Designing a minibinder for a plasmid mobilization protein

The target is a plasmid mobilization protein from Eubacteriales.

Target sequence: MKRTRSHQVSFRLNYKEYALLQRKLAASGKSLTEFFIETISKGKVIVISDYIPLLSELKRQGVNLNQLARRANQFSPLTEQELLTTLQQCQNTYRRLYELSKKIGA

Starting binder sequence: MSLAERAAEYFFEYVPKYGDEEDRMLGQSFAQVVLFVLSGENREDHKELARQILKVVKKRMKNKKLVEKAEELYREVMKV

Predicted structure:
């Protein structure tokens, strides 16, 4: 019979990692292979190089936060309201960057 | 993961997936300031801003796991 899964992967786990795996397998009721494939299919590995354009854009759009940082360090504490008002001004930028990040991760 | 990667993960993955509107405002702005500290530009000013935002995070953010991650990032970035 021809194998449908012809590639083998091996690795070692320490005690804590092995115990975690056994707990997850027991809770899932899945074979090791099924559990592994499902986990990597759903998993996301953050590769910082994929986010560099977004991080650059975040830096460029941070003028309000840079101004706020200078004010915060001038020995006159920000009120909570002043802080929140400025942070609210950033929300549309954060929403847009999150939507872009979903396209990178897809 | 580097501290920059962990801050980016907090900004792009944890906060928007698990936070409500206010949690997102607080968490994403905190992570942005952490990234500014790591960039080196106006580092002391951004460290102070991170401290002040974290106080509001601890007071107002509803998702306590997001608070814990912010505190972890804060402790690490203050060493920079």
């Amino acid at each position: 019979m021809k194998r449908t899964r012809s590639h083998q992967v091996s690795f070692r786990l320490n005690y804590k990692e092995y115990a975690l795996l056994q707990r997850k397998l027991a809770a899932s009721g899945k074979s090791l292979t099924e559990f592994f494939i499902e986990t990597i299919s759903k998993g996301k590995v953050i590769v910082i190089s994929d986010y560099i354009p977004l991080l650059s854009e975040l830096k460029r759009q941070g003028v309000n936060l840079n101004q706020l940082a200078r004010r915060a360090n001038q020995f006159s504490p920000l009120t909570e309201q002043e802080l929140l008002t400025t942070l609210q001004q950033c929300q549309n930028t954060y929403r847009r960057l999150y939507e872009l990040s979903k396209k990178i991760g897809a | 993961m580097s501290l920059a990667e962990r801050a980016a993960e907090y900004f792009f993955e944890y906060v928007p997936k698990y936070g409500d509107e206010e949690d997102r405002m607080l968490g994403q702005s905190f992570a942005q300031v952490v990234l500014f500290v790591l960039s080196g530009e106006n580092r002391e000013d951004h460290k102070e801003l991170a401290r002040q935002i974290l106080k509001v995070v601890k007071k107002r953010m509803k998702n306590k796991k997001l608070v814990e991650k912010a505190e972890e990032l804060y402790r690490e970035v203050m060493k920079v």

All structures here are predictions, and every verdict on binding is computed from their interfaces rather than measured.

What happens when the starting binder takes A to Q at position 8, E to D at position 13 and R to F at position 60?

Result: The design is predicted to impair binding severely, and no reliable complex emerges. Binder E13 and R60 originally form salt bridges with target K44 and E80. Shortening one and removing the other's charge may disrupt both, though no mutation is tested separately.

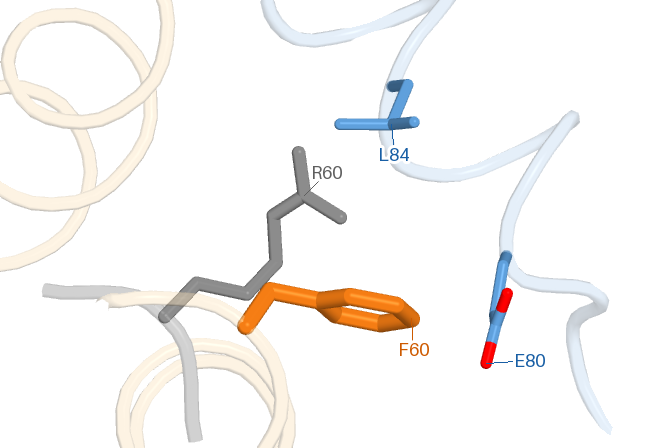
R to F at position 60, with the old side chain gray, the new one orange and target E80 and L84 blue. These views use one predicted model apiece and draw its polar contacts as dashes; the text follows the consensus of the predictions, so the two can differ.

How does F to Q at position 36 compare with the start?

Result: It outperforms in silico and becomes the current lead. Binder F36 rests against target K59 and G62, whereas Q36 hydrogen-bonds to target N66, suggesting that an amide suits this polar spot. Binder H46 also settles against N66, while binder Q32 loses a hydrogen bond to the target backbone.

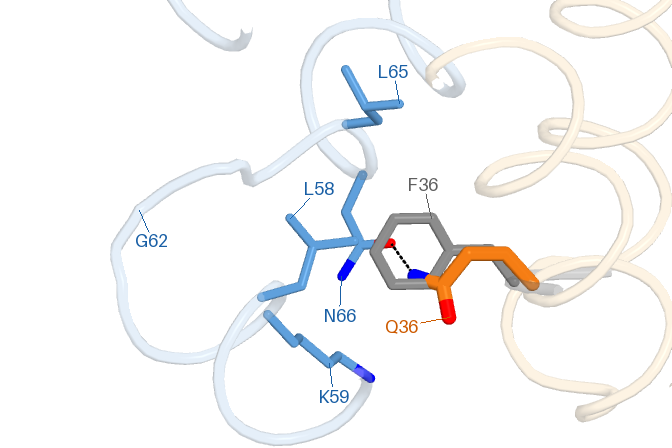
F to Q at position 36, near target K59, G62 and N66.

What follows from E to P at position 13, Q to A at position 32 and E to Q at position 41?

Result: The set is predicted to be strongly deleterious, leaving the binder's placement uncertain. In the current lead, E13 and E41 pair with target K44 and K59, and binder Q32 hydrogen-bonds to target Y94. The mutations remove the groups responsible, and proline may also distort the first helix.

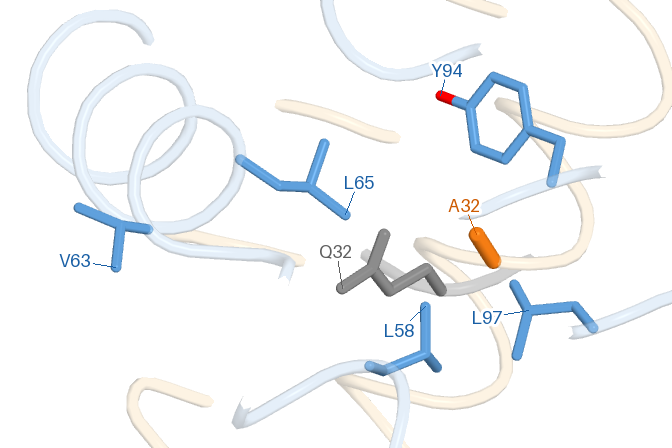
Q to A at position 32, near target L58, L65 and Y94.

What about Q to W at position 28 with E to L at position 48?

Result: This design underperforms in silico. Binder Q28 touches target Y94, and the larger W28 also reaches Q91, R95 and Y98. Binder L48, however, keeps target N73 but loses A72, and binder F12 loses target L55. The wider reach at one site apparently fails to repay losses elsewhere.

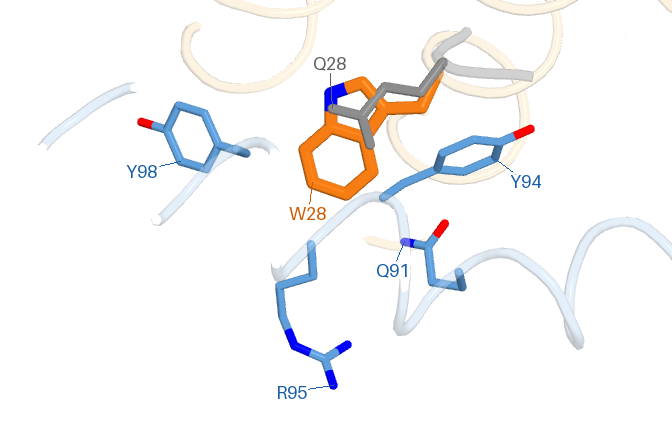
Q to W at position 28, beside target Q91, Y94, R95 and Y98.

What does A to E at position 8 do alone?

Result: It is predicted to impair binding greatly. Binder A8 grazes target I48 and Y51, while E8 finds no lasting partner, and binder F12 loses target Y51 and L54. A larger, charged side chain probably fits poorly beside this hydrophobic patch.

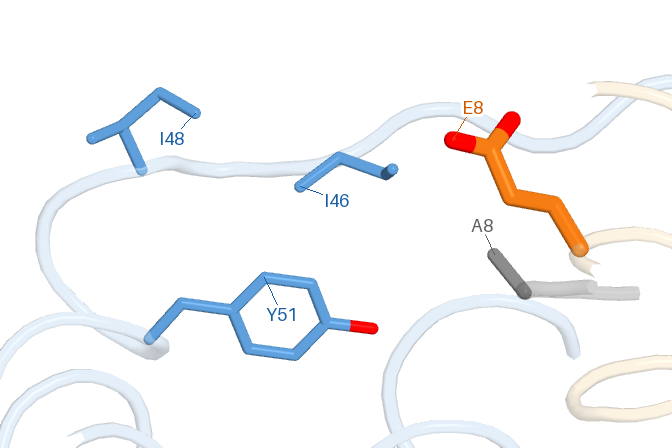
A to E at position 8, near target I46, I48 and Y51.

How does P to V at position 16 fare?

Result: It underperforms by a wide margin in silico, with no dependable bound arrangement. Binder P16 lies against target Y98. Valine is also nonpolar, so proline's ring or its effect on the backbone may be what matters.

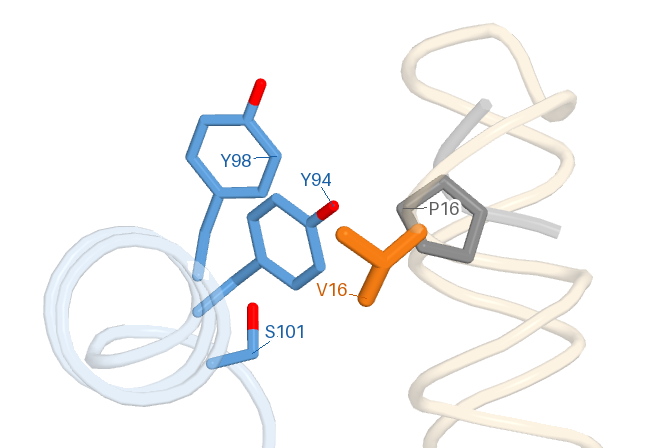
P to V at position 16, near target Y94, Y98 and S101.

What if M to P at position 25 accompanies E to D at position 48?

Result: The pair is predicted to be highly deleterious, and the complex cannot be modelled reliably. Binder M25 normally spans target L87, Q88 and Q91, and binder E48 meets target A72 and N73. Proline could disturb the second helix and aspartate has less reach, so either may contribute.

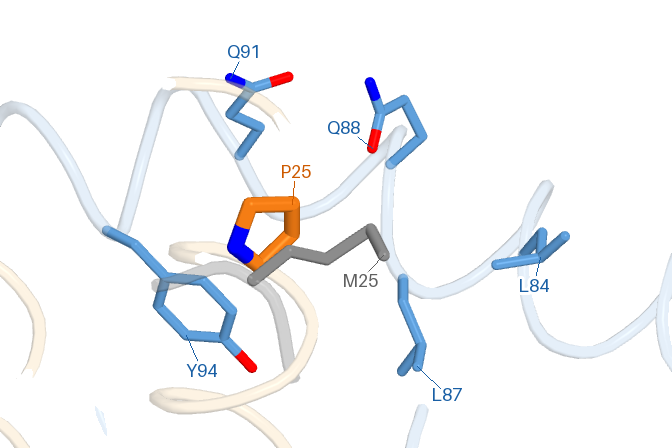
M to P at position 25, facing target L87, Q88 and Q91.

What comes of E to D at position 5 and L to Y at position 35?

Result: They are predicted to improve binding, and both join Q36 in the current lead. Binder L35 touches target L55; Y35 keeps that contact, adds I52 and hydrogen-bonds to S56. The shorter binder D5 only brushes target I48, and binder E21 loses its salt bridge to target R95. Tyrosine's ring and hydroxyl plausibly suit this mixed surface, although its effect is not isolated.

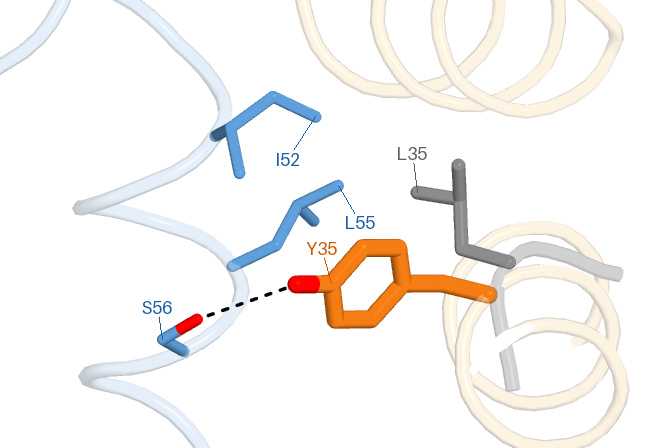
L to Y at position 35, beside target I52, L55 and S56.

How do D to Y at position 5, L to F at position 49 and R to F at position 51 perform?

Result: The design underperforms badly in silico and has no trustworthy placement. Beforehand, binder D5 hardly engages the target and R51 has no stable partner, but L49 nestles among target L65, L68, A69 and A72. A phenyl ring might crowd that site, though the other mutations could also be responsible.

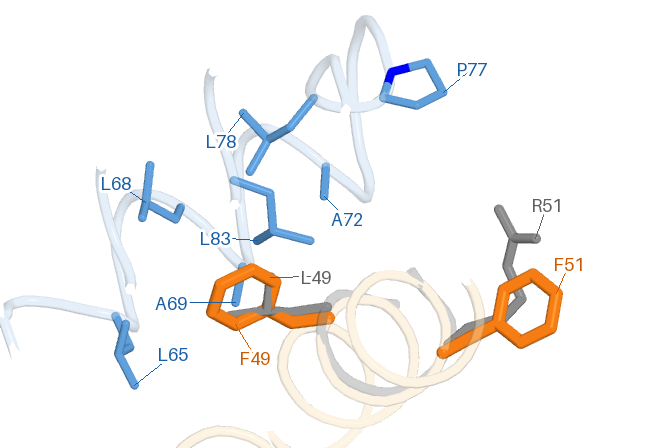
L to F at position 49 and R to F at position 51, with target L65, L68, A69 and A72.

What is the effect of F to E at position 12 with E to K at position 13?

Result: The mutations are predicted to impair binding sharply, and no convincing complex forms. Binder F12 sits among target Y51, L54, L55, L97, Y98 and S101, a largely hydrophobic site where burying a charge is probably costly. Binder E13, which hydrogen-bonds to target Y51, has its charge reversed too.

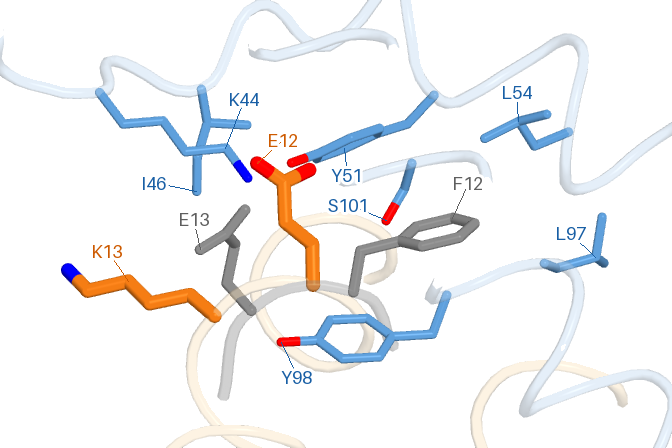
F to E at position 12 and E to K at position 13, overlaid on the earlier pose near target Y51, L54 and L97.

What happens with E to R at position 13, Q to Y at position 32 and E to V at position 44?

Result: The combination is predicted to be beneficial, and all three enter the current lead. Like Q32, binder Y32 contacts target L58 and L65 and hydrogen-bonds to the V63 backbone. It adds packing against target V63 and a bond to the K59 backbone, while binder S29 takes over the bond to target Y94.

In the binder's loop, E44 only skims target N73, whereas V44 lies against N66, A69 and R70. Binder R13 still touches target Y51 but loses the hydrogen bond and the I46 contact, and binder E41 loses its salt bridge. Better packing at positions 32 and 44 may outweigh these losses, but the credit belongs to the set.

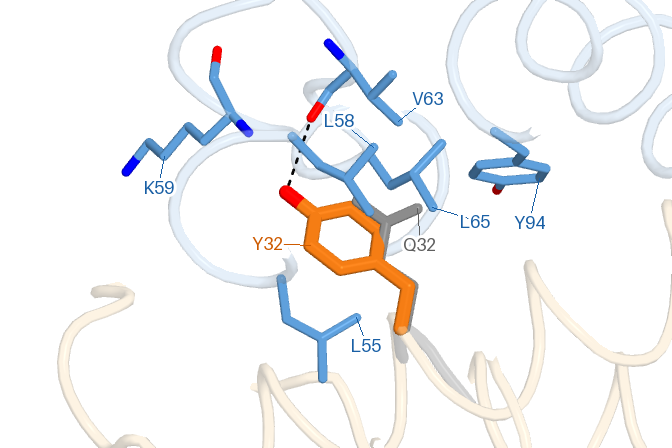
Q to Y at position 32, among target L58, K59, V63 and L65.

What do Q to R at position 28, Y to L at position 35 and Q to L at position 52 bring?

Result: They are predicted to be strongly deleterious, with the binding mode unresolved. Binder Y35 hydrogen-bonds to target S56, and binder Q52 to the target A72 backbone. Leucine side chains can make neither bond, which may explain the drop, though binder Q28's contact with target Y94 could also suffer.

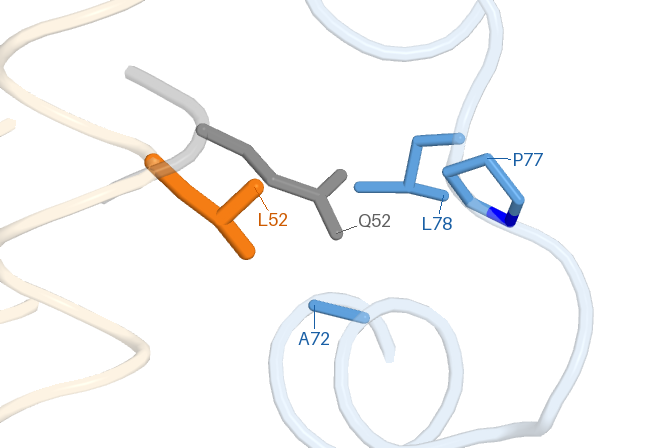
Q to L at position 52, overlaid on the earlier pose near target A72, P77 and L78.

How does the binder respond to A to I at position 8 and F to L at position 11?

Result: It underperforms heavily in silico. Binder I8 extends alanine's contact with target Y51 to I46, I48 and L55. Yet where binder F11 covers target L55, L58 and Y94, L11 merely grazes L55, and binder F12 loses target L97 and Y98. Redistributing bulk may unseat the first helix.

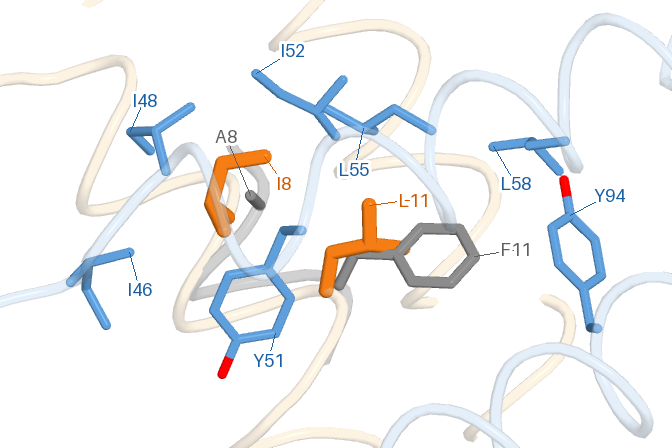
A to I at position 8 and F to L at position 11, near target Y51, L55, L58 and Y94.

What about K to R at position 59 with R to Y at position 60?

Result: This pair is predicted to impair binding severely and yields no reliable pose. Binder K59 and R60 both form salt bridges with target E80, and R60 also touches target L84. Position 59 stays positive, so the charge lost at 60 is a plausible, unproven cause.

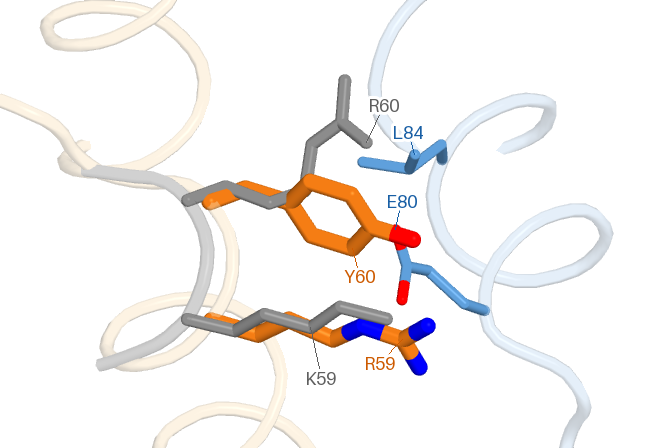
K to R at position 59 and R to Y at position 60, overlaid on the earlier pose near target E80 and L84.

What follows from Y to M at position 32 and Y to L at position 35?

Result: The design greatly underperforms in silico. Binder M32 retains only target L58, without tyrosine's bonds to the target backbone, and binder L35 gives up target I52, L55 and S56. Nonpolar side chains seem unable to replace this pair's blend of packing and hydrogen bonding.

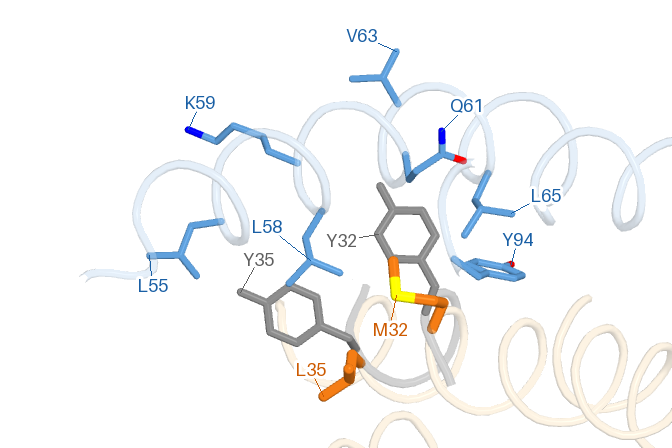
Y to M at position 32 and Y to L at position 35, near target L55, L58, K59 and V63.

How do A to V at position 4, Q to R at position 28 and V to I at position 44 fare?

Result: Together they are predicted to be highly deleterious. Binder position 4 remains peripheral, R28 adds target Y98 to Y94, and binder I44 keeps valine's partners. These contacts do not explain the drop, though elsewhere binder F12 loses target Y98, binder R13 loses target Y51, and binder Y32 loses its bond to target K59.

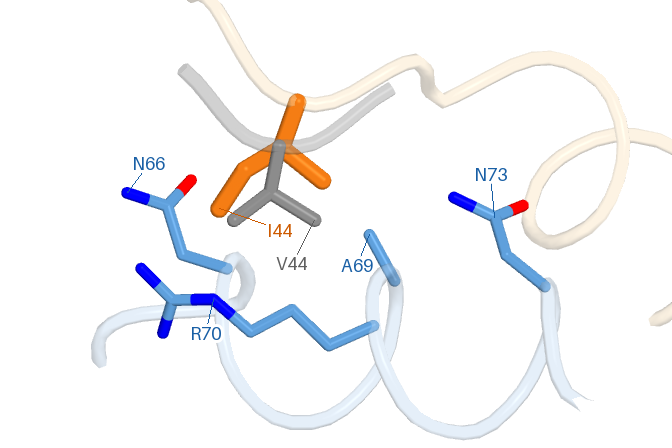
V to I at position 44, beside target N66, A69 and R70.

What comes of D to W at position 5 with P to L at position 16?

Result: The mutations are predicted to impair binding. Binder position 5 shifts from target I48 to I52, while binder L16 preserves proline's contact with target Y98. Binder F11 loses target L55, L58 and Y94, suggesting an indirect cost along the first helix.

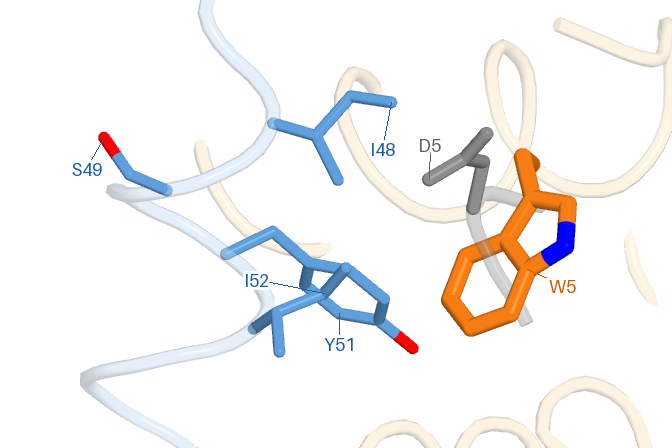
D to W at position 5, near target I48 and I52.

What does F to I at position 12 do alone?

Result: It is predicted to be strongly deleterious, and the binder cannot be placed with confidence. Binder F12 bridges two target helices, one carrying Y51 and L54, the other L97 and Y98. Isoleucine is hydrophobic too, so the ring's size and flat shape probably matter.

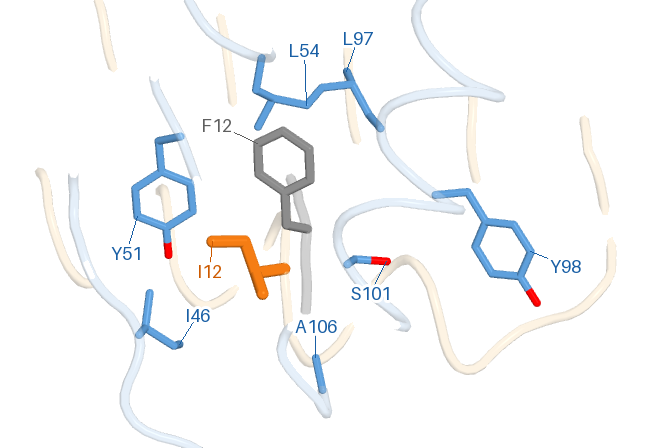
F to I at position 12, overlaid on the earlier pose among target Y51, L54, L97 and Y98.

The best design overall is the current lead, carrying D5, R13, Y32, Y35, Q36 and V44. It far outperforms the start in silico, and its interface is predicted with confidence.

Final binder sequence: MSLADRAAEYFFRYVPKYGDEEDRMLGQSFAYVVYQVLSGENRVDHKELARQILKVVKKRMKNKKLVEKAEELYREVMKV

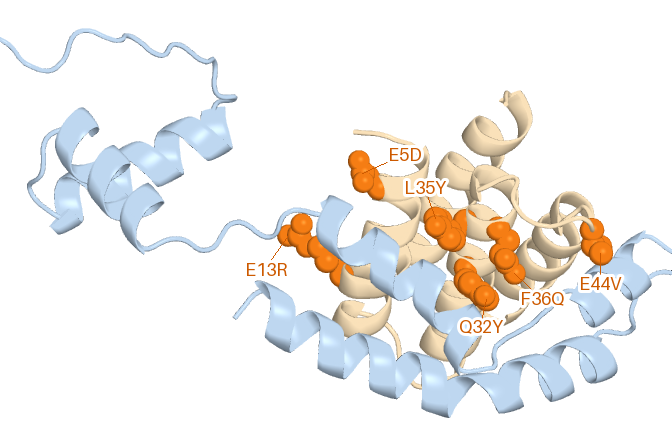
The whole final complex, with the target pale blue, the binder pale orange and side chains that differ from the start as orange spheres.

For this target, the predictions favor a first binder helix with aromatic F11 and F12 against the target's leucines and tyrosines, a small residue at position 8 and proline at 16. On the second helix, they favor M25 against target L87, glutamine over phenylalanine at 36, and tyrosines at 32 and 35 that both pack and hydrogen-bond. Farther along, the preferred binder places nonpolar V44 and L49 around target A69, and positive K59 and R60 beside target E80.

The predictions most directly argue against glutamate at position 8, isoleucine at 12 and valine at 16. With less certainty, because those mutations come in groups, they also discourage adding prolines within helices, replacing the binder's interface tyrosines with nonpolar side chains and removing positive charge near target E80.